# Antibody Fv design against a Bacillaceae DUF3219 domain-containing protein

The target was a DUF3219 domain-containing protein from Bacillaceae.

Target sequence: MSEQVIINGYTIETESLNERKAPETNQLILELQFKVKHEDYHEVTTLLYKNDFTVEVPTRGIKCNANISNYSTSVTNLYEKDSVGTFKLELIEK

Starting Fv, numbered sequentially along each chain: VH: EVQLVQSGAEVKKPGSSVKVSCKASGGTFSRYPISWVRQAPGQGLEWMGAIYLDLDKTNYAQKFQGRVTITADESTSTAYMELSSLRSEDTAVYYCARESFGAFFLDYWGQGTLVTVSS VL: NFMLTQPHSVSESPGKTVTISCTRSSGNIGNYNIQWYQQRPGSAPTTVIYENSNRPSGVPDRFSGSIDSSSNSASLTISGLKTEDEADYYCQSLDFSNIVHIFGGGTKLTVL

Structure prediction before any mutation:
Amino acid sequence: MSEQVIINGYTIETESLNERKAPETNQLILELQFKVKHEDYHEVTTLLYKNDFTVEVPTRGIKCNANISNYSTSVTNLYEKDSVGTFKLELIEK
Amino acid sequence: EVQLVQSGAEVKKPGSSVKVSCKASGGTFSRYPISWVRQAPGQGLEWMGAIYLDLDKTNYAQKFQGRVTITADESTSTAYMELSSLRSEDTAVYYCARESFGAFFLDYWGQGTLVTVSS
Amino acid sequence: NFMLTQPHSVSESPGKTVTISCTRSSGNIGNYNIQWYQQRPGSAPTTVIYENSNRPSGVPDRFSGSIDSSSNSASLTISGLKTEDEADYYCQSLDFSNIVHIFGGGTKLTVL
């Protein structure tokens, strides 16, 4: 079952979505993993560079403002036209 | 394929300004951020800032805030970095570099422009 | 901001293996992408490793990258050393708190 995360109006279909609280600050942390096709890398990267997000998770009733706390990718053939990257993104509530 | 070509070396006096150009070819100019990185003689790499044309945004390292201006001209596929109030410590090779897809790293570099600041 | 700390220099003989470390001052290094750049004297840097362990096209497979969570460090390993590998090597990562690129101080590799 795929849950959607909406970041500044951009809809992401997640492969996984985990929610937790920061231990000392009690800030909401969202950990998401999703696929990005080669042709969409630019749009996703441009979005992430904003690093000031309104984040919605409709299935969980979440709406918050957040920044990136962690980001990684796993792309076998980054420069290949048909490549698909796996993006792992951690957002922390402001 | 992707190529970044920078303007030639410059000799400047303290207190003046320098503007270095970086012309891109072999790709879509506006799609990828252009960063500026400098390297003083015998020293390491130091990121100065970047222009993000699709975001209509520039971002600067705190050290250079107020002295650096990064701009671009899409019609000529050229980015510019201007550094003002030059000091002898600003003597360095200045590189432009393009960021790549989804990985936030600098995968193409210009040849570098030596700027010498001397009295 | 975090810092990336590298040894100032390393040396090894042709045909041998060298490892260059890059230690992150804060945060779990496994949660971030680490890049490695090679810079030969008088030349611009070139990428030899991106996203911790990936090689761009044209980089020999004797260059490898890895992450060690226990020491909070990344490593560039060069096997079968050749004299042309003599260069400065920099690790790099993005600091998302300020959207800035952070470079390590660089490591001079000498091939003796």

All structures and binding outcomes described here were predicted by computer, and none was measured in an experiment.

## The aromatic contacts of VH and VL

Step 1 combined VH Y to V at position 52, D to T at position 54 and F to I at position 104 with VL N to D at position 31. It ranked lower than the start, which remained the working design. VH Y52 and F104 had both rested against target Y49, while VH D54 had hydrogen-bonded to target H42. Losing aromatic surface may have mattered, but the mutant could not be placed reliably.

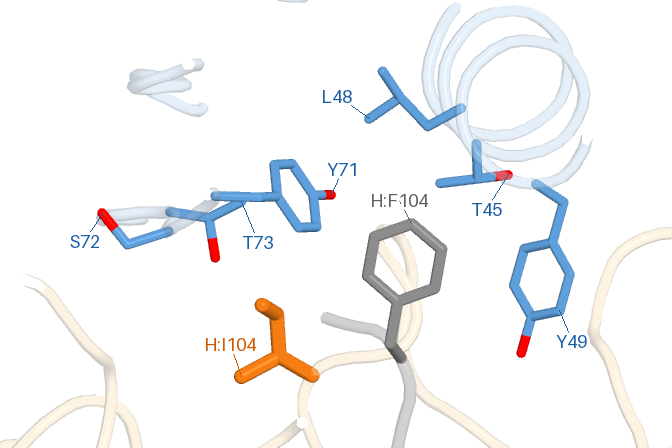
VH F to I at position 104 near target T45, L48, Y49 and Y71, with the old side chain gray, the new one orange and the target blue. Throughout, dashed lines are the polar contacts of just the one model drawn; the text goes by what most predictions agree on, which may be fewer bonds.

Step 2 changed VH F to W at position 101 and G to Y at position 102, plus VL N to Y at position 31 and E to Q at position 51. Predicted binding was essentially unchanged, and nothing was kept. VH Y102 reached target Y41, V75, L78 and F87 but lost the glycine's backbone hydrogen bond to target Y71, which now bonded to VL Y31. Gains and losses may have cancelled.

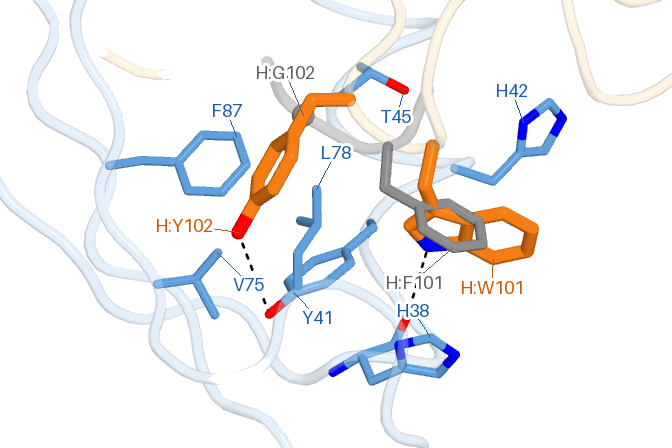
VH F to W at position 101 and G to Y at position 102, near target Y41, H42, L78 and F87.

In step 3, F to Y at both VH position 104 and VL position 96 made predicted binding much weaker. VH F104 had lain among target T45, L48, Y49 and Y71, and VL F96 against target I68 and Y71. Burying a hydroxyl in such greasy surroundings can be costly, though no dependable pose emerged to support that explanation.

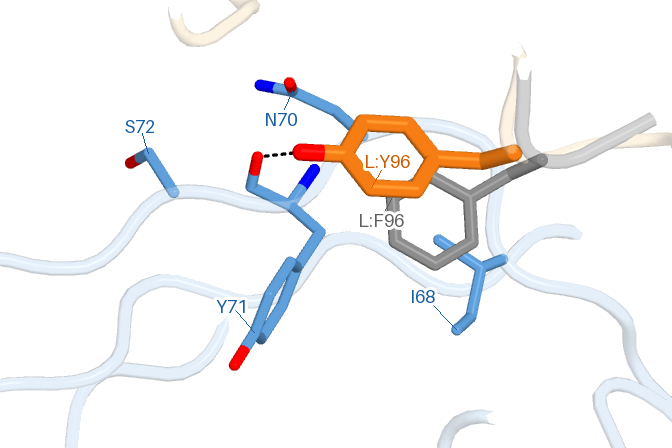
VL F to Y at position 96, near target I68 and Y71.

Step 4 paired VH Y to F at position 52 with VL Y to W at position 32. The modelled interface improved greatly, and this became the working design. VH F52 kept its contact with target Y49 and added T46. At VL position 32, hydrogen bonds to target S69 and N70 gave way to packing against I68 and Y71. Better nonpolar contact plausibly outweighed these lost bonds and those from VH D54 and E99, but neither mutation was tested alone.

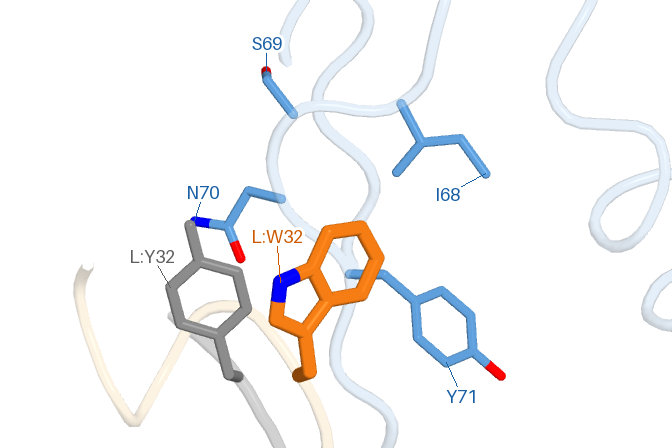
VL Y to W at position 32, near target I68, S69, N70 and Y71.

## The target's V75–Y79 loop and the helix around Y49

With VH D to L at position 107 and VL N to D at position 54, step 5 ranked far lower. VH L107 still touched target Y79 but could not form the aspartate's hydrogen bond. VL D54 lost the bond to the target V75 backbone, perhaps because aspartate lacks asparagine's amide donor.

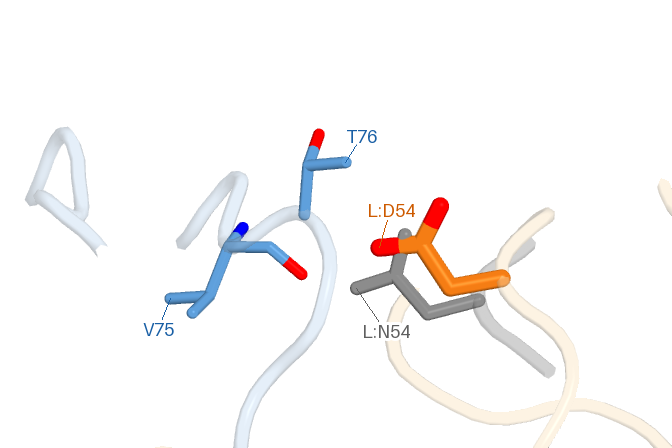
VL N to D at position 54, near target V75 and T76.

Step 6 introduced VH A to V at position 50 and F to R at position 105, with VL N to Y at position 33 and F to R at position 96. Predicted binding was sharply reduced. The arginines replaced rings that had covered target L78 and Y79 (VH) and L48 and I68 (VL), and VL N33 had hydrogen-bonded to target T73. Charge probably suited those patches poorly, although the new pose was too uncertain to interpret.

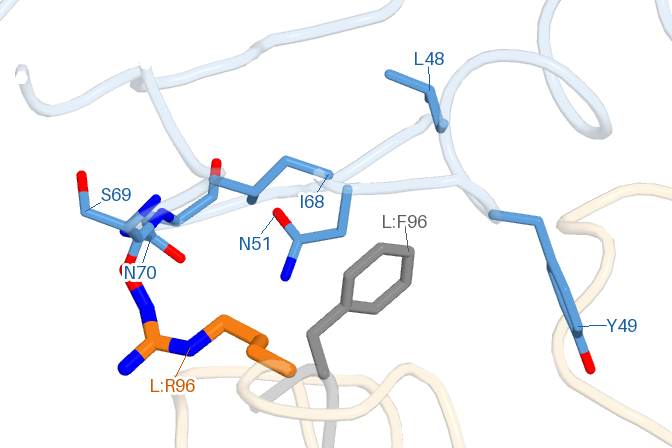
VL F to R at position 96, near target L48, N51 and I68.

Step 7 made a single mutation, VH F to W at position 52, and the modelled interaction got weaker. Both rings contacted target T46 and Y49. Elsewhere, hydrogen bonds to target T45 and the T73 backbone disappeared while others formed, suggesting that the bulkier indole altered how the Fv sat.

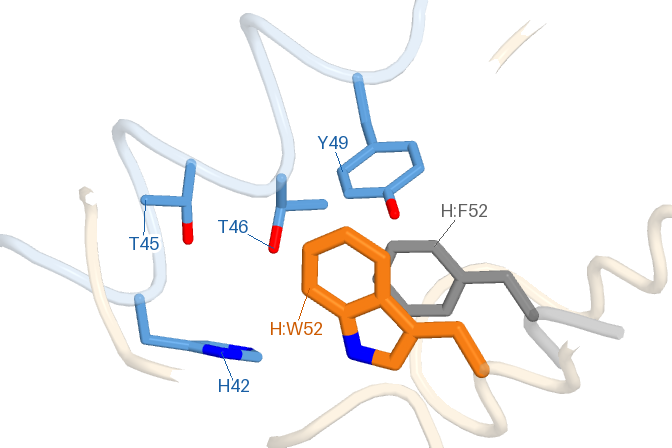
VH F to W at position 52, near target T46 and Y49.

## CDR-H3 and the neighbouring loops

Step 8 brought together VH F to D at position 101 and D to L at position 107, and VL W to Y at position 32 and I to L at position 99. Predicted binding was stronger, and all four entered the working design. VH D101 hydrogen-bonded to target H42, whereas the ring had touched target H38, Y41 and L78. VL Y32 returned to target N70, and VH N59 gained a bond to target Y49. VH L107 and VL L99 made little contact. The new polar pairings may have helped, but no mutation could be credited alone.

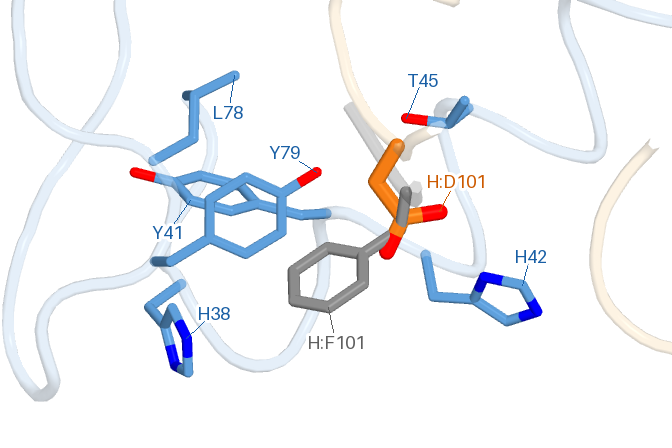
VH F to D at position 101, near target H38, Y41, H42 and T45.

In step 9, VH G to R at position 102 improved predicted binding and was carried forward. The glycine's backbone had hydrogen-bonded to target T45 and Y71, while arginine lay against target Y41, L78 and Y79. Its long side chain apparently helped by spanning the target's helix and loop, with no salt bridge seen.

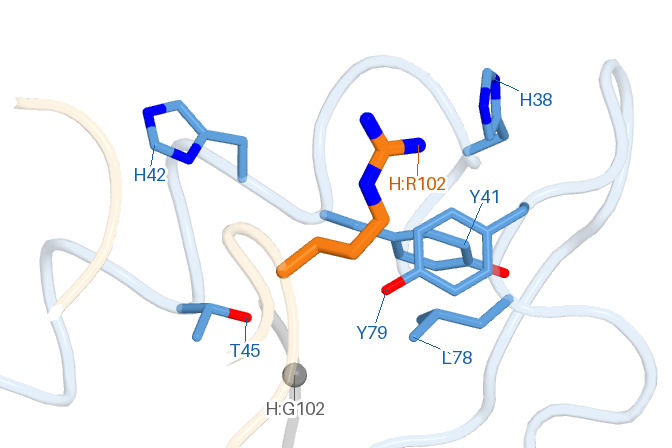
VH G to R at position 102 near target Y41, L78 and Y79, with the old binder laid onto the new pose.

Step 10 changed VH D to N at position 101 and F to M at position 104, and the modelled interface deteriorated markedly. VH N101 only grazed target H42, losing the backbone hydrogen bond. VH M104 reached the same residues as the ring, though a flexible chain may have filled the site less well. Bonds from VH N59 and VL N54 also disappeared.

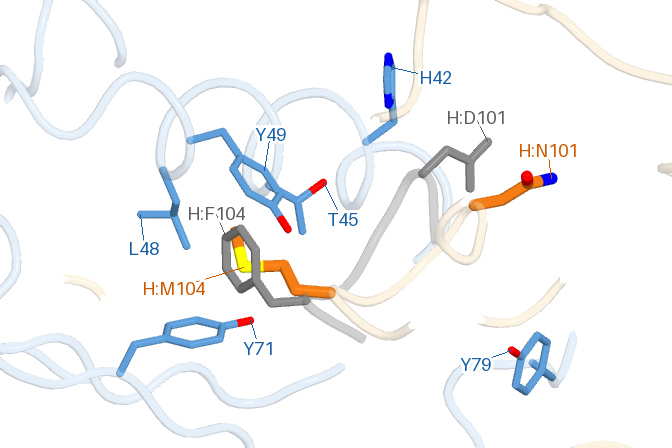
VH D to N at position 101 and F to M at position 104, near target H42, L48, Y49 and Y71.

Step 11 combined VH R to N at position 102 and L to I at position 107 with VL N to Y at position 54 and F to I at position 96. It ranked far below the working design. The shorter VH N102 no longer reached target Y41 or Y79. VL Y54 and I96 still touched the target, but their positions lost hydrogen bonds to target V75 and N51, respectively. Any of these losses could have contributed.

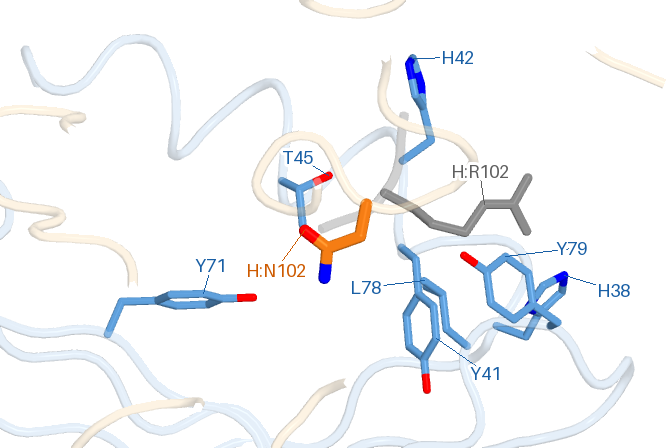
VH R to N at position 102, near target Y41, T45, L78 and Y79.

After VH R to Y at position 102 and VL F to M at position 96 in step 12, predicted binding was much weaker. VH Y102 retained the arginine's partners and added a hydrogen bond to target H38. VL M96 kept the ring's contacts and added target L48. These contacts did not explain the decline.

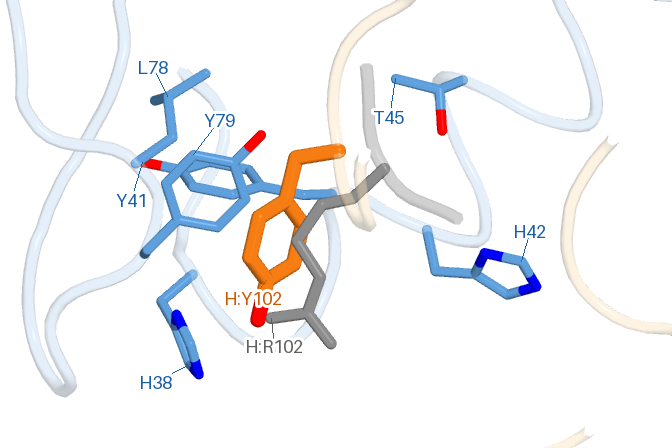
VH R to Y at position 102, near target H38, Y41, L78 and Y79.

Step 13 made VH F to Y at position 52 and R to G at position 102, alongside VL F to M at position 96 and L to I at position 99. The modelled interaction got far weaker. VH Y52 lost contact with target T46, and VH G102 had no side chain to reach target Y41, L78 and Y79. Undoing earlier gains was a likely cause, but VL M96, shared with step 12, was also suspect.

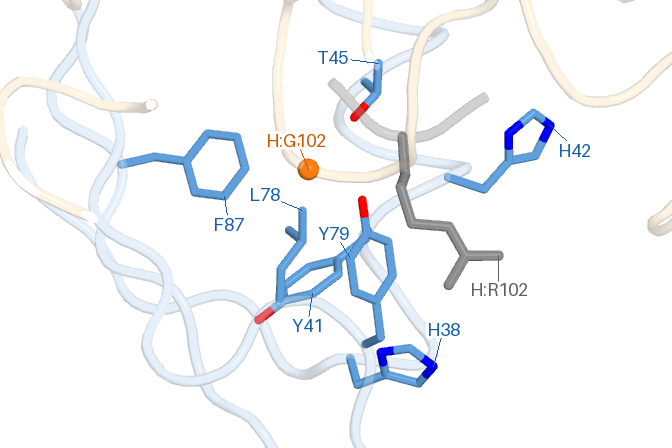
VH R to G at position 102, near target Y41, T45, L78 and Y79.

Step 14 joined VH A to R at position 103 with VL Y to A at position 32, N to D at position 54 and S to T at position 97. Predicted binding was reduced. VH A103 had touched target L78, whereas the arginine hydrogen-bonded to target H42, T45 and T46 in a shifted pose. That apparently failed to offset losses that included the VL bonds to target N70 and V75.

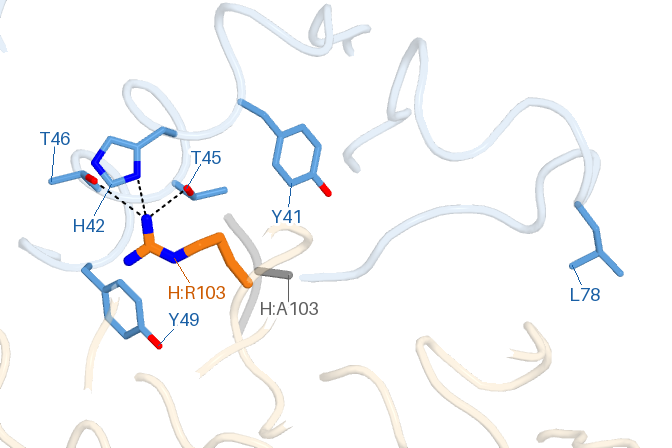
VH A to R at position 103, near target H42, T45, T46 and L78.

Step 15, VH R to L at position 102 alone, ranked lower. Leucine kept contact with target Y41 and L78 but not Y79, and hydrogen bonds from VH N59 and D101 were lost. Hydrophobicity alone seemed a poor substitute for arginine's reach and polar tip.

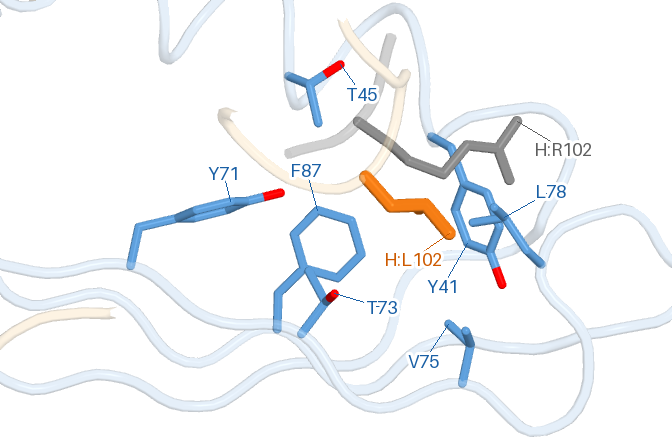
VH R to L at position 102 near target Y41 and L78, with the old binder laid onto the new pose.

## The whole interface

The best design came from step 9 and ranked far higher than the start, with a confidently predicted interface. It differed from the start in carrying VH F52, D101, R102 and L107, and VL L99.

Final Fv: VH: EVQLVQSGAEVKKPGSSVKVSCKASGGTFSRYPISWVRQAPGQGLEWMGAIFLDLDKTNYAQKFQGRVTITADESTSTAYMELSSLRSEDTAVYYCARESDRAFFLLYWGQGTLVTVSS VL: NFMLTQPHSVSESPGKTVTISCTRSSGNIGNYNIQWYQQRPGSAPTTVIYENSNRPSGVPDRFSGSIDSSSNSASLTISGLKTEDEADYYCQSLDFSNLVHIFGGGTKLTVL

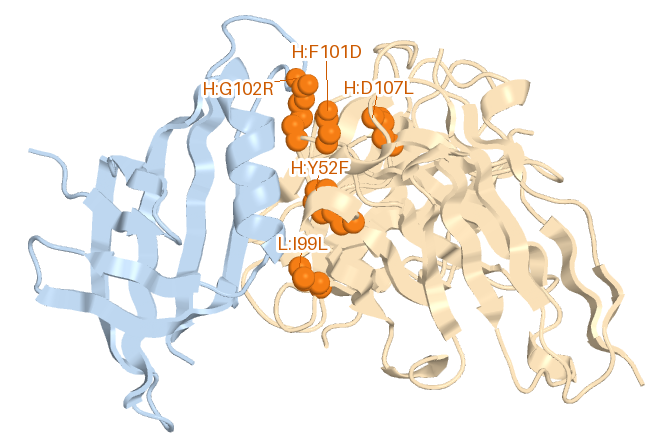
The final complex, with the target pale blue, the binder pale orange and side chains that differ from the start as orange spheres.

The predictions favored phenylalanine at three sites: VH position 104 among target T45, L48, Y49 and Y71, VH position 52 against target T46 and Y49, and VL position 96 against target I68 and Y71. The clearest single gain came from a long, flexible arginine at VH position 102, spanning target Y41, L78 and Y79.

Around this core, the favored design placed hydrogen-bonding groups: VH R31 and the VH D101 backbone at target H42, VH N59 at target Y49, VL Y32 at target N70, VL N33 and E51 at target T73, and the VL N54 amide at the target V75 backbone.

Single mutations argued against tryptophan at VH position 52 and leucine at VH position 102. Combined mutations argued, less directly, against replacing VH F104, VL F96 or VL N54. Extra contacts alone did not reliably strengthen predicted binding, and the models favored keeping both the aromatic core and its polar rim.